The target is a YecA family protein from an unclassified Novosphingobium, or possibly one domain of it: MSWISYQEWQREDPQNRPGISLADGYLAGAAVSLQVRTDDVWIAEILGVEVTNDGAPDELAGPRRELMSRLAEARSSLTTGQNTYVPTLDASADGEFDLSGWASGFLEATGSDLDMWLYHLAGSPECTLLGLLGTHAVGPMGDAGKAHIAAHEKRQDLEMLQARSWEFVPGLLQVLYDRKVELGDLGA

The starting nanobody, numbered sequentially along the chain: QVQLVESGGGLVQPGGSLRLSCAASGSIFFGLEMGWYRQAPGKQRELVAHIFIFDITNYADSVKGRFTISRDNAKNTVYLQMNSLKPEDTAVYYCNEGGLYISSSGGRRFEYYNSWGQGTQVTVSS

Co-folded model of the target and the binder:
Amino acid sequence: MSWISYQEWQREDPQNRPGISLADGYLAGAAVSLQVRTDDVWIAEILGVEVTNDGAPDELAGPRRELMSRLAEARSSLTTGQNTYVPTLDASADGEFDLSGWASGFLEATGSDLDMWLYHLAGSPECTLLGLLGTHAVGPMGDAGKAHIAAHEKRQDLEMLQARSWEFVPGLLQVLYDRKVELGDLGA
Amino acid sequence: QVQLVESGGGLVQPGGSLRLSCAASGSIFFGLEMGWYRQAPGKQRELVAHIFIFDITNYADSVKGRFTISRDNAKNTVYLQMNSLKPEDTAVYYCNEGGLYISSSGGRRFEYYNSWGQGTQVTVSS
């Protein structure tokens, strides 16, 4: 799997085209989402284009192929159940991993799933992990999460947990994927 | 570590209102998810409402429009405002905080911490 064509496309208009970490998070969301969407719809939203019967423009053929390949790779990792998914993360200034792009893309893809997940998973570790993931997102949700952590008397413990939260992404995705399959089997 | 103390329960007539409070003593570890659950005699404990650090709230269908969860971070307190109470709301109401930490020995192993209060009785009776 390669991001070369995608990154070239993204660099041409970086303010309007999602970086690779955000795109990867979006695709992971597509893989676990309860929403009924075709892969063409998921990919078209990342690329900022309409789904048409005329096919993709030639200049998008490379980026589209790479996104389709990554989505297939994410699903394969989750189907095998061997916990082999590896998120594509940006590096932070401190030499740590930056989850903000990935988390933002994931939550954007799974918007309507989030409320359903939080309700049905309430009182479970997965519900808490989704909340922690949300503290990384760019925007009001992430801002509120960071403010909560900054004001907490155990701030240093929460900041350490937040900094290491990328480590739980594969396990969380696996649980969400397994729930998706379970609900499909029950006719939900 | 975290101790949760519920208050505000009692006996009320149908159509009445109650406000439950859940005060956390000590520190709320993570503070990412807090909720209210209830258990009626002979039934399993069920989710009533919960709130996340982002003030995202969710409710059981049976209480939507009648109950409101909120929190006051300055007081480390979560509230459940219960309006238009019905006899089927009769139960012991429990406050819950769900927390998470990463085990230092395993690297990727998540340890779930779940704190429950002792409960407060709500009885809706004519």
């Amino acid at each position: 799997m390669s991001w070369i064509s995608y990154q070239e496309w993204q660099r041409e208009d970086p303010q309007n085209r999602p970086g690779i970490s955000l795109a990867d998070g979006y695709l992971a969301g597509a893989a676990v989402s309860l929403q009924v969407r075709t892969d063409d719809v998921w990919i078209a939203e990342i690329l900022g284009v309409e789904v048409t019967n005329d096919g993709a423009p030639d200049e998008l053929a490379g980026p589209r192929r790479e996104l389709m390949s990554r989505l297939a790779e994410a699903r394969s990792s989750l189907t095998t159940g061997q916990n082999t998914y590896v998120p594509t993360l940006d590096a932070s200034a401190d030499g740590e991993f930056d989850l903000s792009g990935w988390a933002s893309g994931f939550l954007e893809a799974t918007g309507s799933d989030l409320d359903m997940w939080l309700y049905h998973l309430a009182g479970s570790p997965e519900c808490t992990l989704l909340g922690l993931l949300g503290t990384h997102a760019v925007g009001p949700m992430g801002d509120a999460g960071k403010a909560h952590i900054a004001a907490h008397e155990k701030r240093q413990d929460l900041e350490m947990l937040q900094a290491r939260s990328w480590e739980f992404v594969p396990g969380l995705l696996q649980v969400l994927y397994d729930r998706k399959v379970e609900l499909g089997d029950l006719g939900a | 570590q975290v101790q949760l103390v519920e208050s505000g329960g009692g006996l009320v007539q149908p159509g009445g209102s109650l406000r439950l409070s859940c005060a956390a003593s000590g520190s709320i570890f993570f503070g990412l998810e807090m909720g209210w659950y209830r258990q009626a005699p002979g039934k399993q404990r069920e989710l009533v409402a919960h709130i996340f650090i982002f003030d995202i709230t969710n409710y059981a269908d049976s209480v939507k429009g009648r109950f409101t969860i909120s929190r006051d971070n300055a007081k480390n307190t979560v509230y459940l405002q219960m309006n238009s109470l019905k006899p089927e709301d009769t139960a012991v109401y429990y406050c819950n905080e769900g927390g998470l930490y990463i085990s230092s020995s395993g690297g990727r192993r998540f340890e779930y911490y779940n704190s429950w209060g002792q409960g407060t009785q709500v009885t809706v009776s004519s």

Binding was never measured; every structure and outcome here is a computed prediction.

## Candidate 1: CDR1 and CDR3

Glu33→Arg with Phe110→Arg ranks worse than the starting design, which remains the incumbent. The binder's Glu33 hydrogen-bonds to the target's Thr128 and Gly123 backbone, while Phe110 rests against target Glu167 and Phe168. Arginine replaces an acceptor with a donor at one site and an aromatic ring with a charge at the other. The candidate cannot be placed reliably, and either change could be responsible.

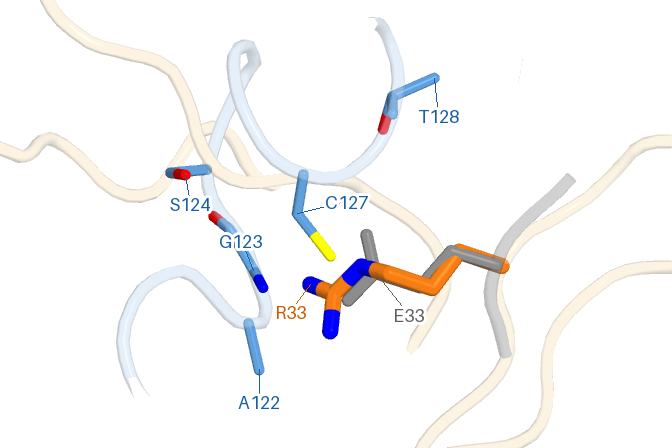
Glu33→Arg overlaid on the incumbent's pose near Gly123, Cys127 and Thr128, with the old side chain gray, the new orange and target residues blue. Each close-up shows one of several predicted models, with close polar atoms joined by dashes; the text goes by what most predictions agree on, which may be fewer bonds.

## Candidate 2: within CDR3

Gly98→Ala and Leu100→Phe are together predicted to destabilize the complex, so neither is kept. The incumbent's Gly98 grazes target Thr128, and its Leu100 sits against target Thr128 and Leu129. Both replacements add bulk beside this helix, but the resulting pose is too uncertain to show whether crowding matters.

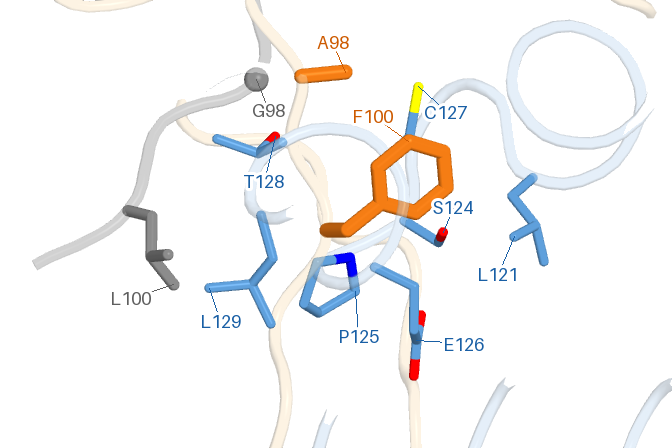
Leu100→Phe and Gly98→Ala overlaid on the incumbent's pose beside target Pro125, Thr128 and Leu129.

## Candidate 3: along CDR3

Leu100→Tyr with Gly107→Thr ranks better and becomes the incumbent. Tyr100 keeps the leucine's contacts and also reaches target Leu161, while binder position 107 makes no lasting contact before or after. The binder's Phe110 trades target Phe168 for Met160. A longer aromatic side chain bridging hydrophobic helical surfaces is the likeliest explanation, although threonine could also stiffen the loop. Evidently a ring can fit at position 100.

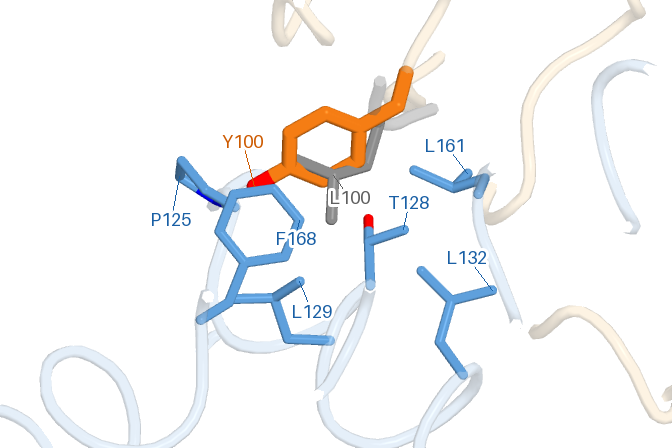
Leu100→Tyr among target Thr128, Leu129 and Leu161.

## Candidate 4: later in CDR3

Thr107→Pro plus Tyr112→Leu ranks far worse, and the incumbent stays. Its Tyr112 hydrogen-bonds to the backbone of target Gly123 and Ser124 and lies against Ser124 and Pro125. Leucine has neither the hydroxyl nor the flat face, and proline could bend the loop without touching the target. No dependable pose emerges.

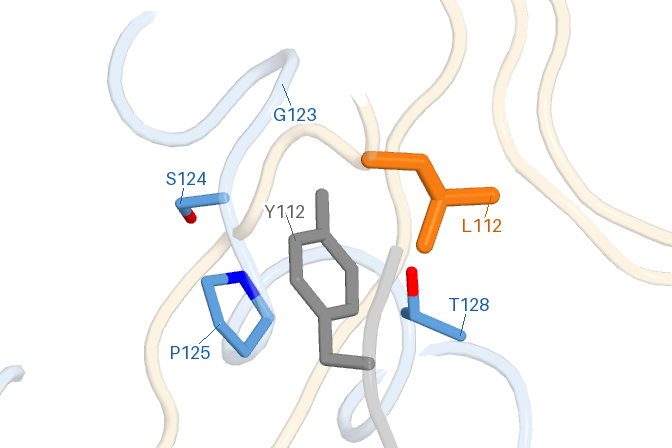
Tyr112→Leu overlaid on the incumbent's pose by target Gly123, Ser124 and Pro125.

## Candidate 5: CDR1 and CDR2

Phe30→Leu with Ile53→Val is predicted to stabilize the complex greatly, and both are carried forward. The incumbent's Phe30 only brushes target His152, whereas Leu30 makes a backbone hydrogen bond to it and nestles against target Lys154 and Leu158. Val53 retains target His148 but lets go of Gly131.

Elsewhere, the binder's Tyr37 and His50 gain hydrogen bonds to the target backbone at Gly123 and Leu118 respectively, while its Glu33 and Asn114 lose theirs to Gly123. The smaller side chains may let the whole nanobody settle differently, though their contributions cannot be separated.

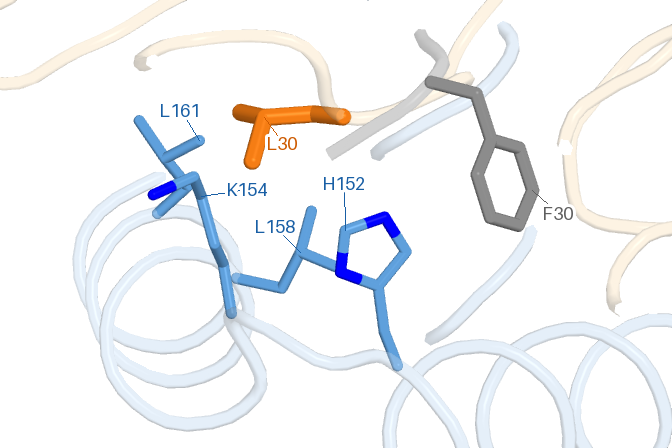
Phe30→Leu near target His152, Lys154 and Leu158, with the old binder overlaid on the new pose.

## Candidate 6: positions 33 and 112

A large destabilization is predicted for Glu33→Thr with Tyr112→Met, which are discarded. Threonine may be too short to reproduce Glu33's hydrogen bond to target Thr128, and methionine cannot replace Tyr112's bond to the target's Gly123 backbone. Both explanations are inferences from the incumbent, since the candidate has no well-defined placement.

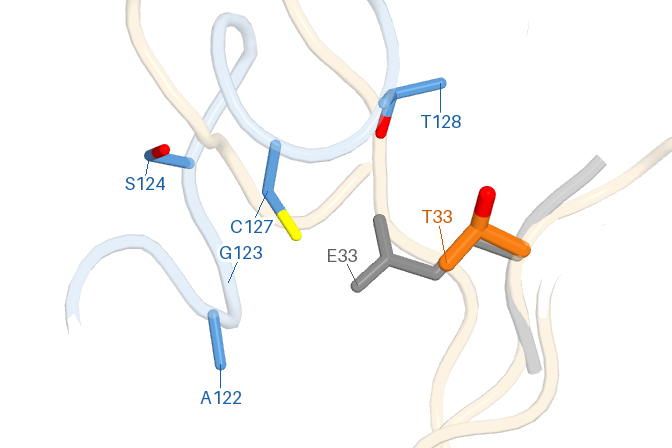
Glu33→Thr overlaid on the incumbent's pose beside target Cys127 and Thr128.

## Candidate 7: CDR2 and CDR3

Phe54→Glu with Gly98→Asn ranks better, giving a new incumbent. Glu54 meets the same target residues as the phenylalanine, Gly131, Gly134 and Met141, so this shallow, glycine-lined surface apparently does not require a ring. Asn98 only skims target Gly123 and Thr128, and the binder's His50 and Asn58 lose hydrogen bonds to the target backbone. The contacts do not explain the gain.

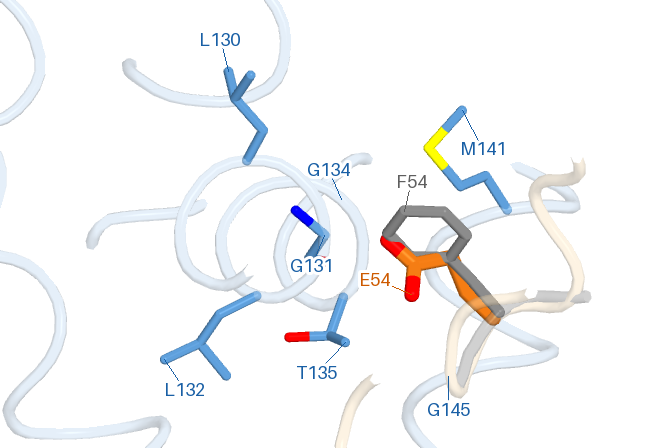
Phe54→Glu against target Gly131, Gly134 and Met141.

## Candidate 8: positions 30 and 112

With Leu30→Phe and Tyr112→Phe, the design ranks far worse and the incumbent holds. Leu30 fits against target Lys154 and Leu158, and Tyr112 against target Ser124 and Pro125; the candidate's own position is unresolved. Phe112 preserves the ring, so the missing hydroxyl is a suspect, although this incumbent shows no hydrogen bond from Tyr112. Extra bulk at position 30 is another possibility.

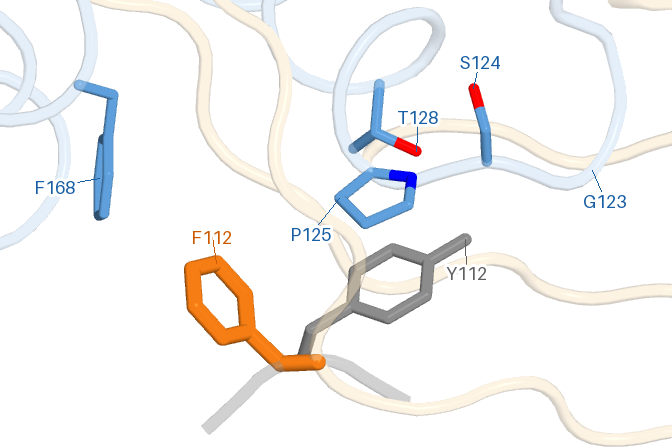
Tyr112→Phe overlaid on the incumbent's pose near target Ser124 and Pro125.

## Candidate 9: positions 53 and 114

Val53→Lys and Asn114→Gln are predicted to destabilize the complex severely and are dropped. The binder's Val53 leans on target His148 and makes a backbone hydrogen bond to it, while its Asn114 scarcely reaches target Gly123. A long, charged lysine in that close fit seems the likelier problem, but there is no trustworthy pose to check.

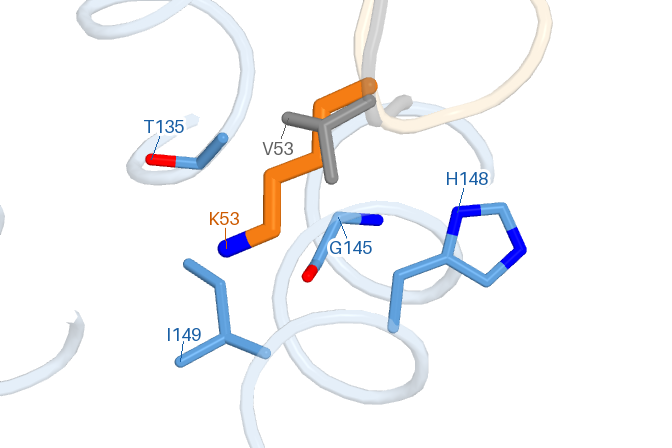
Val53→Lys overlaid on the incumbent's pose by target Gly145 and His148.

## Candidate 10: neighbors in CDR1

The pair Leu32→His and Glu33→Pro ranks far worse, leaving the incumbent in place. Its Leu32 covers target Thr128 and Leu132, and its Glu33 hydrogen-bonds to that same threonine. Histidine makes a greasy contact more polar, while proline removes the carboxylate and constrains the backbone. Losing both holds on Thr128 could explain why no convincing binding mode is predicted.

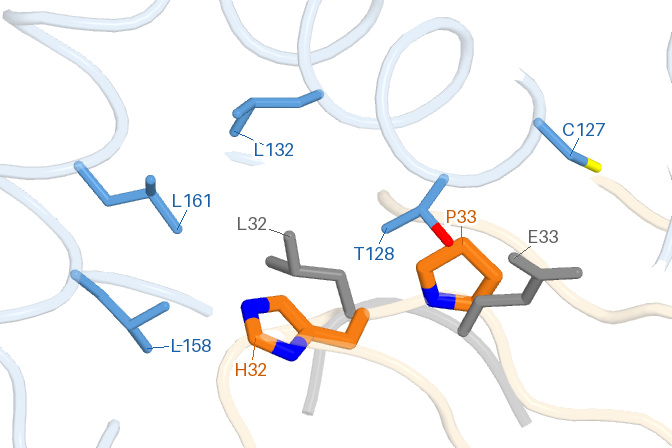
Leu32→His and Glu33→Pro overlaid on the incumbent's pose around target Thr128 and Leu132.

## Candidate 11: neighbors in CDR2

Val53→Tyr with Glu54→Arg is predicted to destabilize the complex sharply, so neither survives. Val53 and Glu54 lie close against the target helices, at His148 and at Gly131, Gly134 and Met141 respectively. Tyrosine may overfill the first site, and arginine adds length and reverses the charge at the second. The pose becomes too doubtful to distinguish these effects.

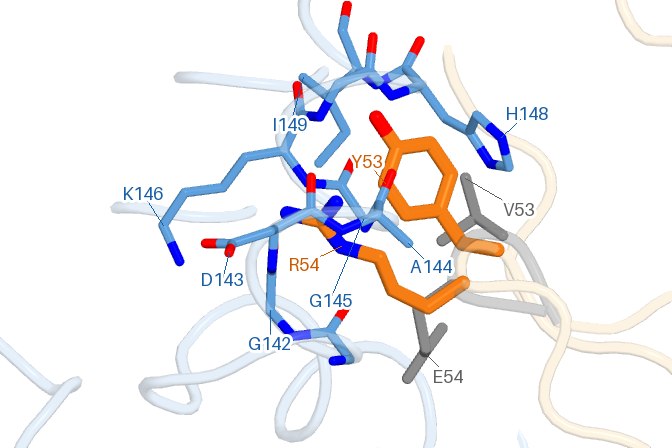
Val53→Tyr and Glu54→Arg overlaid on the incumbent's pose along target Met141, Gly145 and His148.

## Candidate 12: within CDR1

Ile28→Glu with Leu30→Phe ranks about the same, and the incumbent is retained. Ile28 has no consistent partner, whereas Glu28 makes a backbone hydrogen bond to target Arg155. Phe30 keeps target Leu158, loses Lys154 and adds a backbone hydrogen bond to His148. Unless Glu28 is compensating, phenylalanine is tolerable here, which points toward Tyr112→Phe as the trouble in candidate 8.

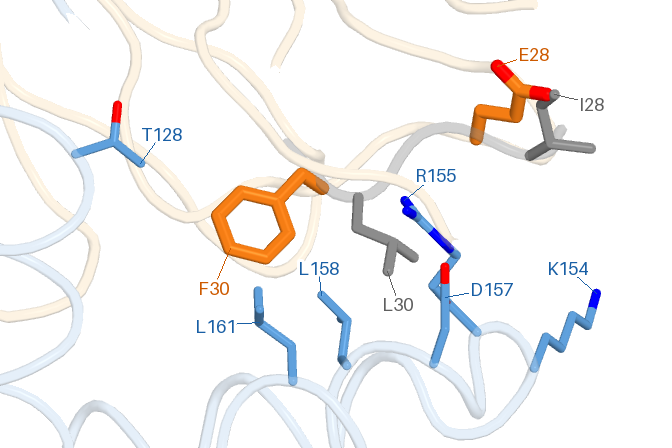
Ile28→Glu and Leu30→Phe near target Lys154, Arg155 and Leu158.

## Candidate 13: positions 55 and 110

Asp55→Glu plus Phe110→Tyr ranks far worse and is set aside. Glu55 firms up the aspartate's faint contact with target Ala144, and Tyr110 keeps target Leu161 and Arg164 while adding Phe168. However, the binder's Glu54 loses target Gly131, Gly134 and Met141. Perhaps the longer neighbor levers it away, costing more than the new contacts return, though Tyr110 may contribute.

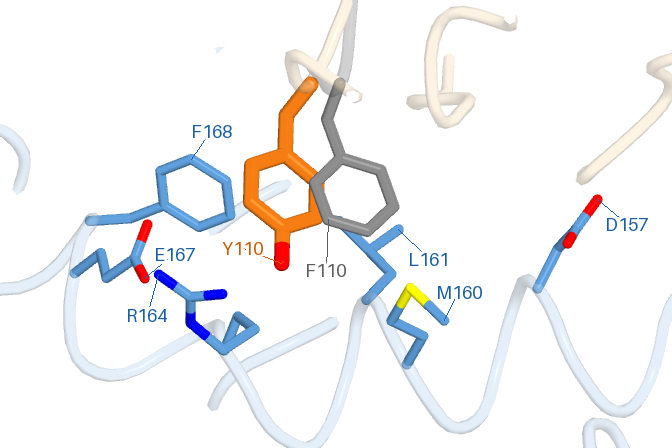
Phe110→Tyr beside target Leu161, Arg164 and Phe168.

## Candidate 14: positions 56 and 112

For Ile56→Asp with Tyr112→Leu, the prediction is strong destabilization, and the incumbent stands. Its Ile56 contacts target Leu114 and Met141, a hydrophobic patch poorly suited to a carboxylate. Leucine again removes the ring lying against target Pro125. Either could account for the ill-defined pose.

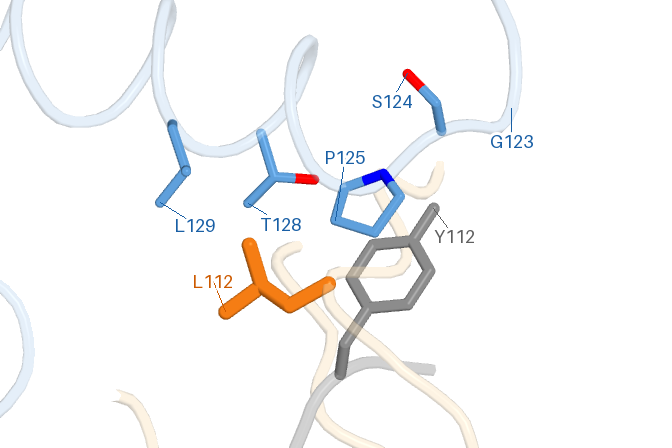
Tyr112→Leu near target Ser124 and Pro125.

## Candidate 15: the end of CDR2

Thr57→Tyr with Asn58→Arg ranks far worse and is not adopted. The binder's Thr57 makes no persistent contact, while its Asn58 touches target Leu118. Arginine may be too large and charged for that spot, but the candidate's placement is unreliable and the tyrosine cannot be cleared.

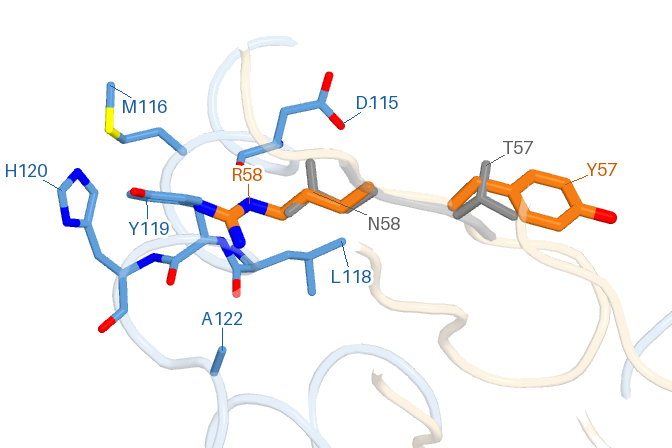
Thr57→Tyr and Asn58→Arg overlaid on the incumbent's pose near target Leu118 and Tyr119.

## What the target wants

The best design is candidate 7, which ranks far better than the start and has a confidently predicted interface. It carries Phe30→Leu, Ile53→Val, Phe54→Glu, Gly98→Asn, Leu100→Tyr and Gly107→Thr.

Its sequence: QVQLVESGGGLVQPGGSLRLSCAASGSIFLGLEMGWYRQAPGKQRELVAHIFVEDITNYADSVKGRFTISRDNAKNTVYLQMNSLKPEDTAVYYCNENGYYISSSGTRRFEYYNSWGQGTQVTVSS

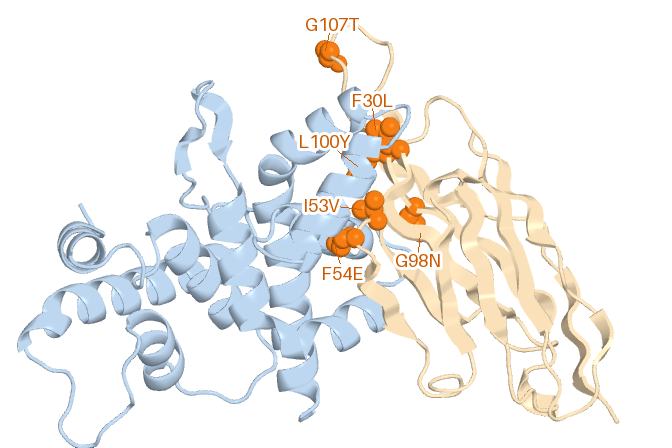
The whole final complex, target pale blue and binder pale orange, with side chains that differ from the start as orange spheres.

Because changes came in pairs, preferences at single positions remain inferences. In CDR1, the predictions favor a hydrophobic residue at 30 against target Leu158, with Leu32 and Glu33 gripping target Thr128. In CDR2, they favor a compact hydrophobic residue at 53 beside target His148, glutamate at 54 lying along the helix at Gly131 and Gly134, and Ile56 against target Leu114 and Met141. The binder's Tyr37, Leu47, His50 and Phe52, never varied, hold the target stretch from Leu118 to Gly131.

In CDR3, they favor aromatics: Tyr100 spanning target Leu129, Leu161 and Phe168, Phe110 against target Leu161 and Arg164, and Tyr112 against target Ser124 and Pro125.

The predictions argue against replacing Glu33 or Tyr112, enlarging position 53 to lysine or tyrosine, putting charge at 56, and introducing arginine at 54, 58 or 110. They also disfavor gaining contacts elsewhere at the price of lifting position 54 off its helix.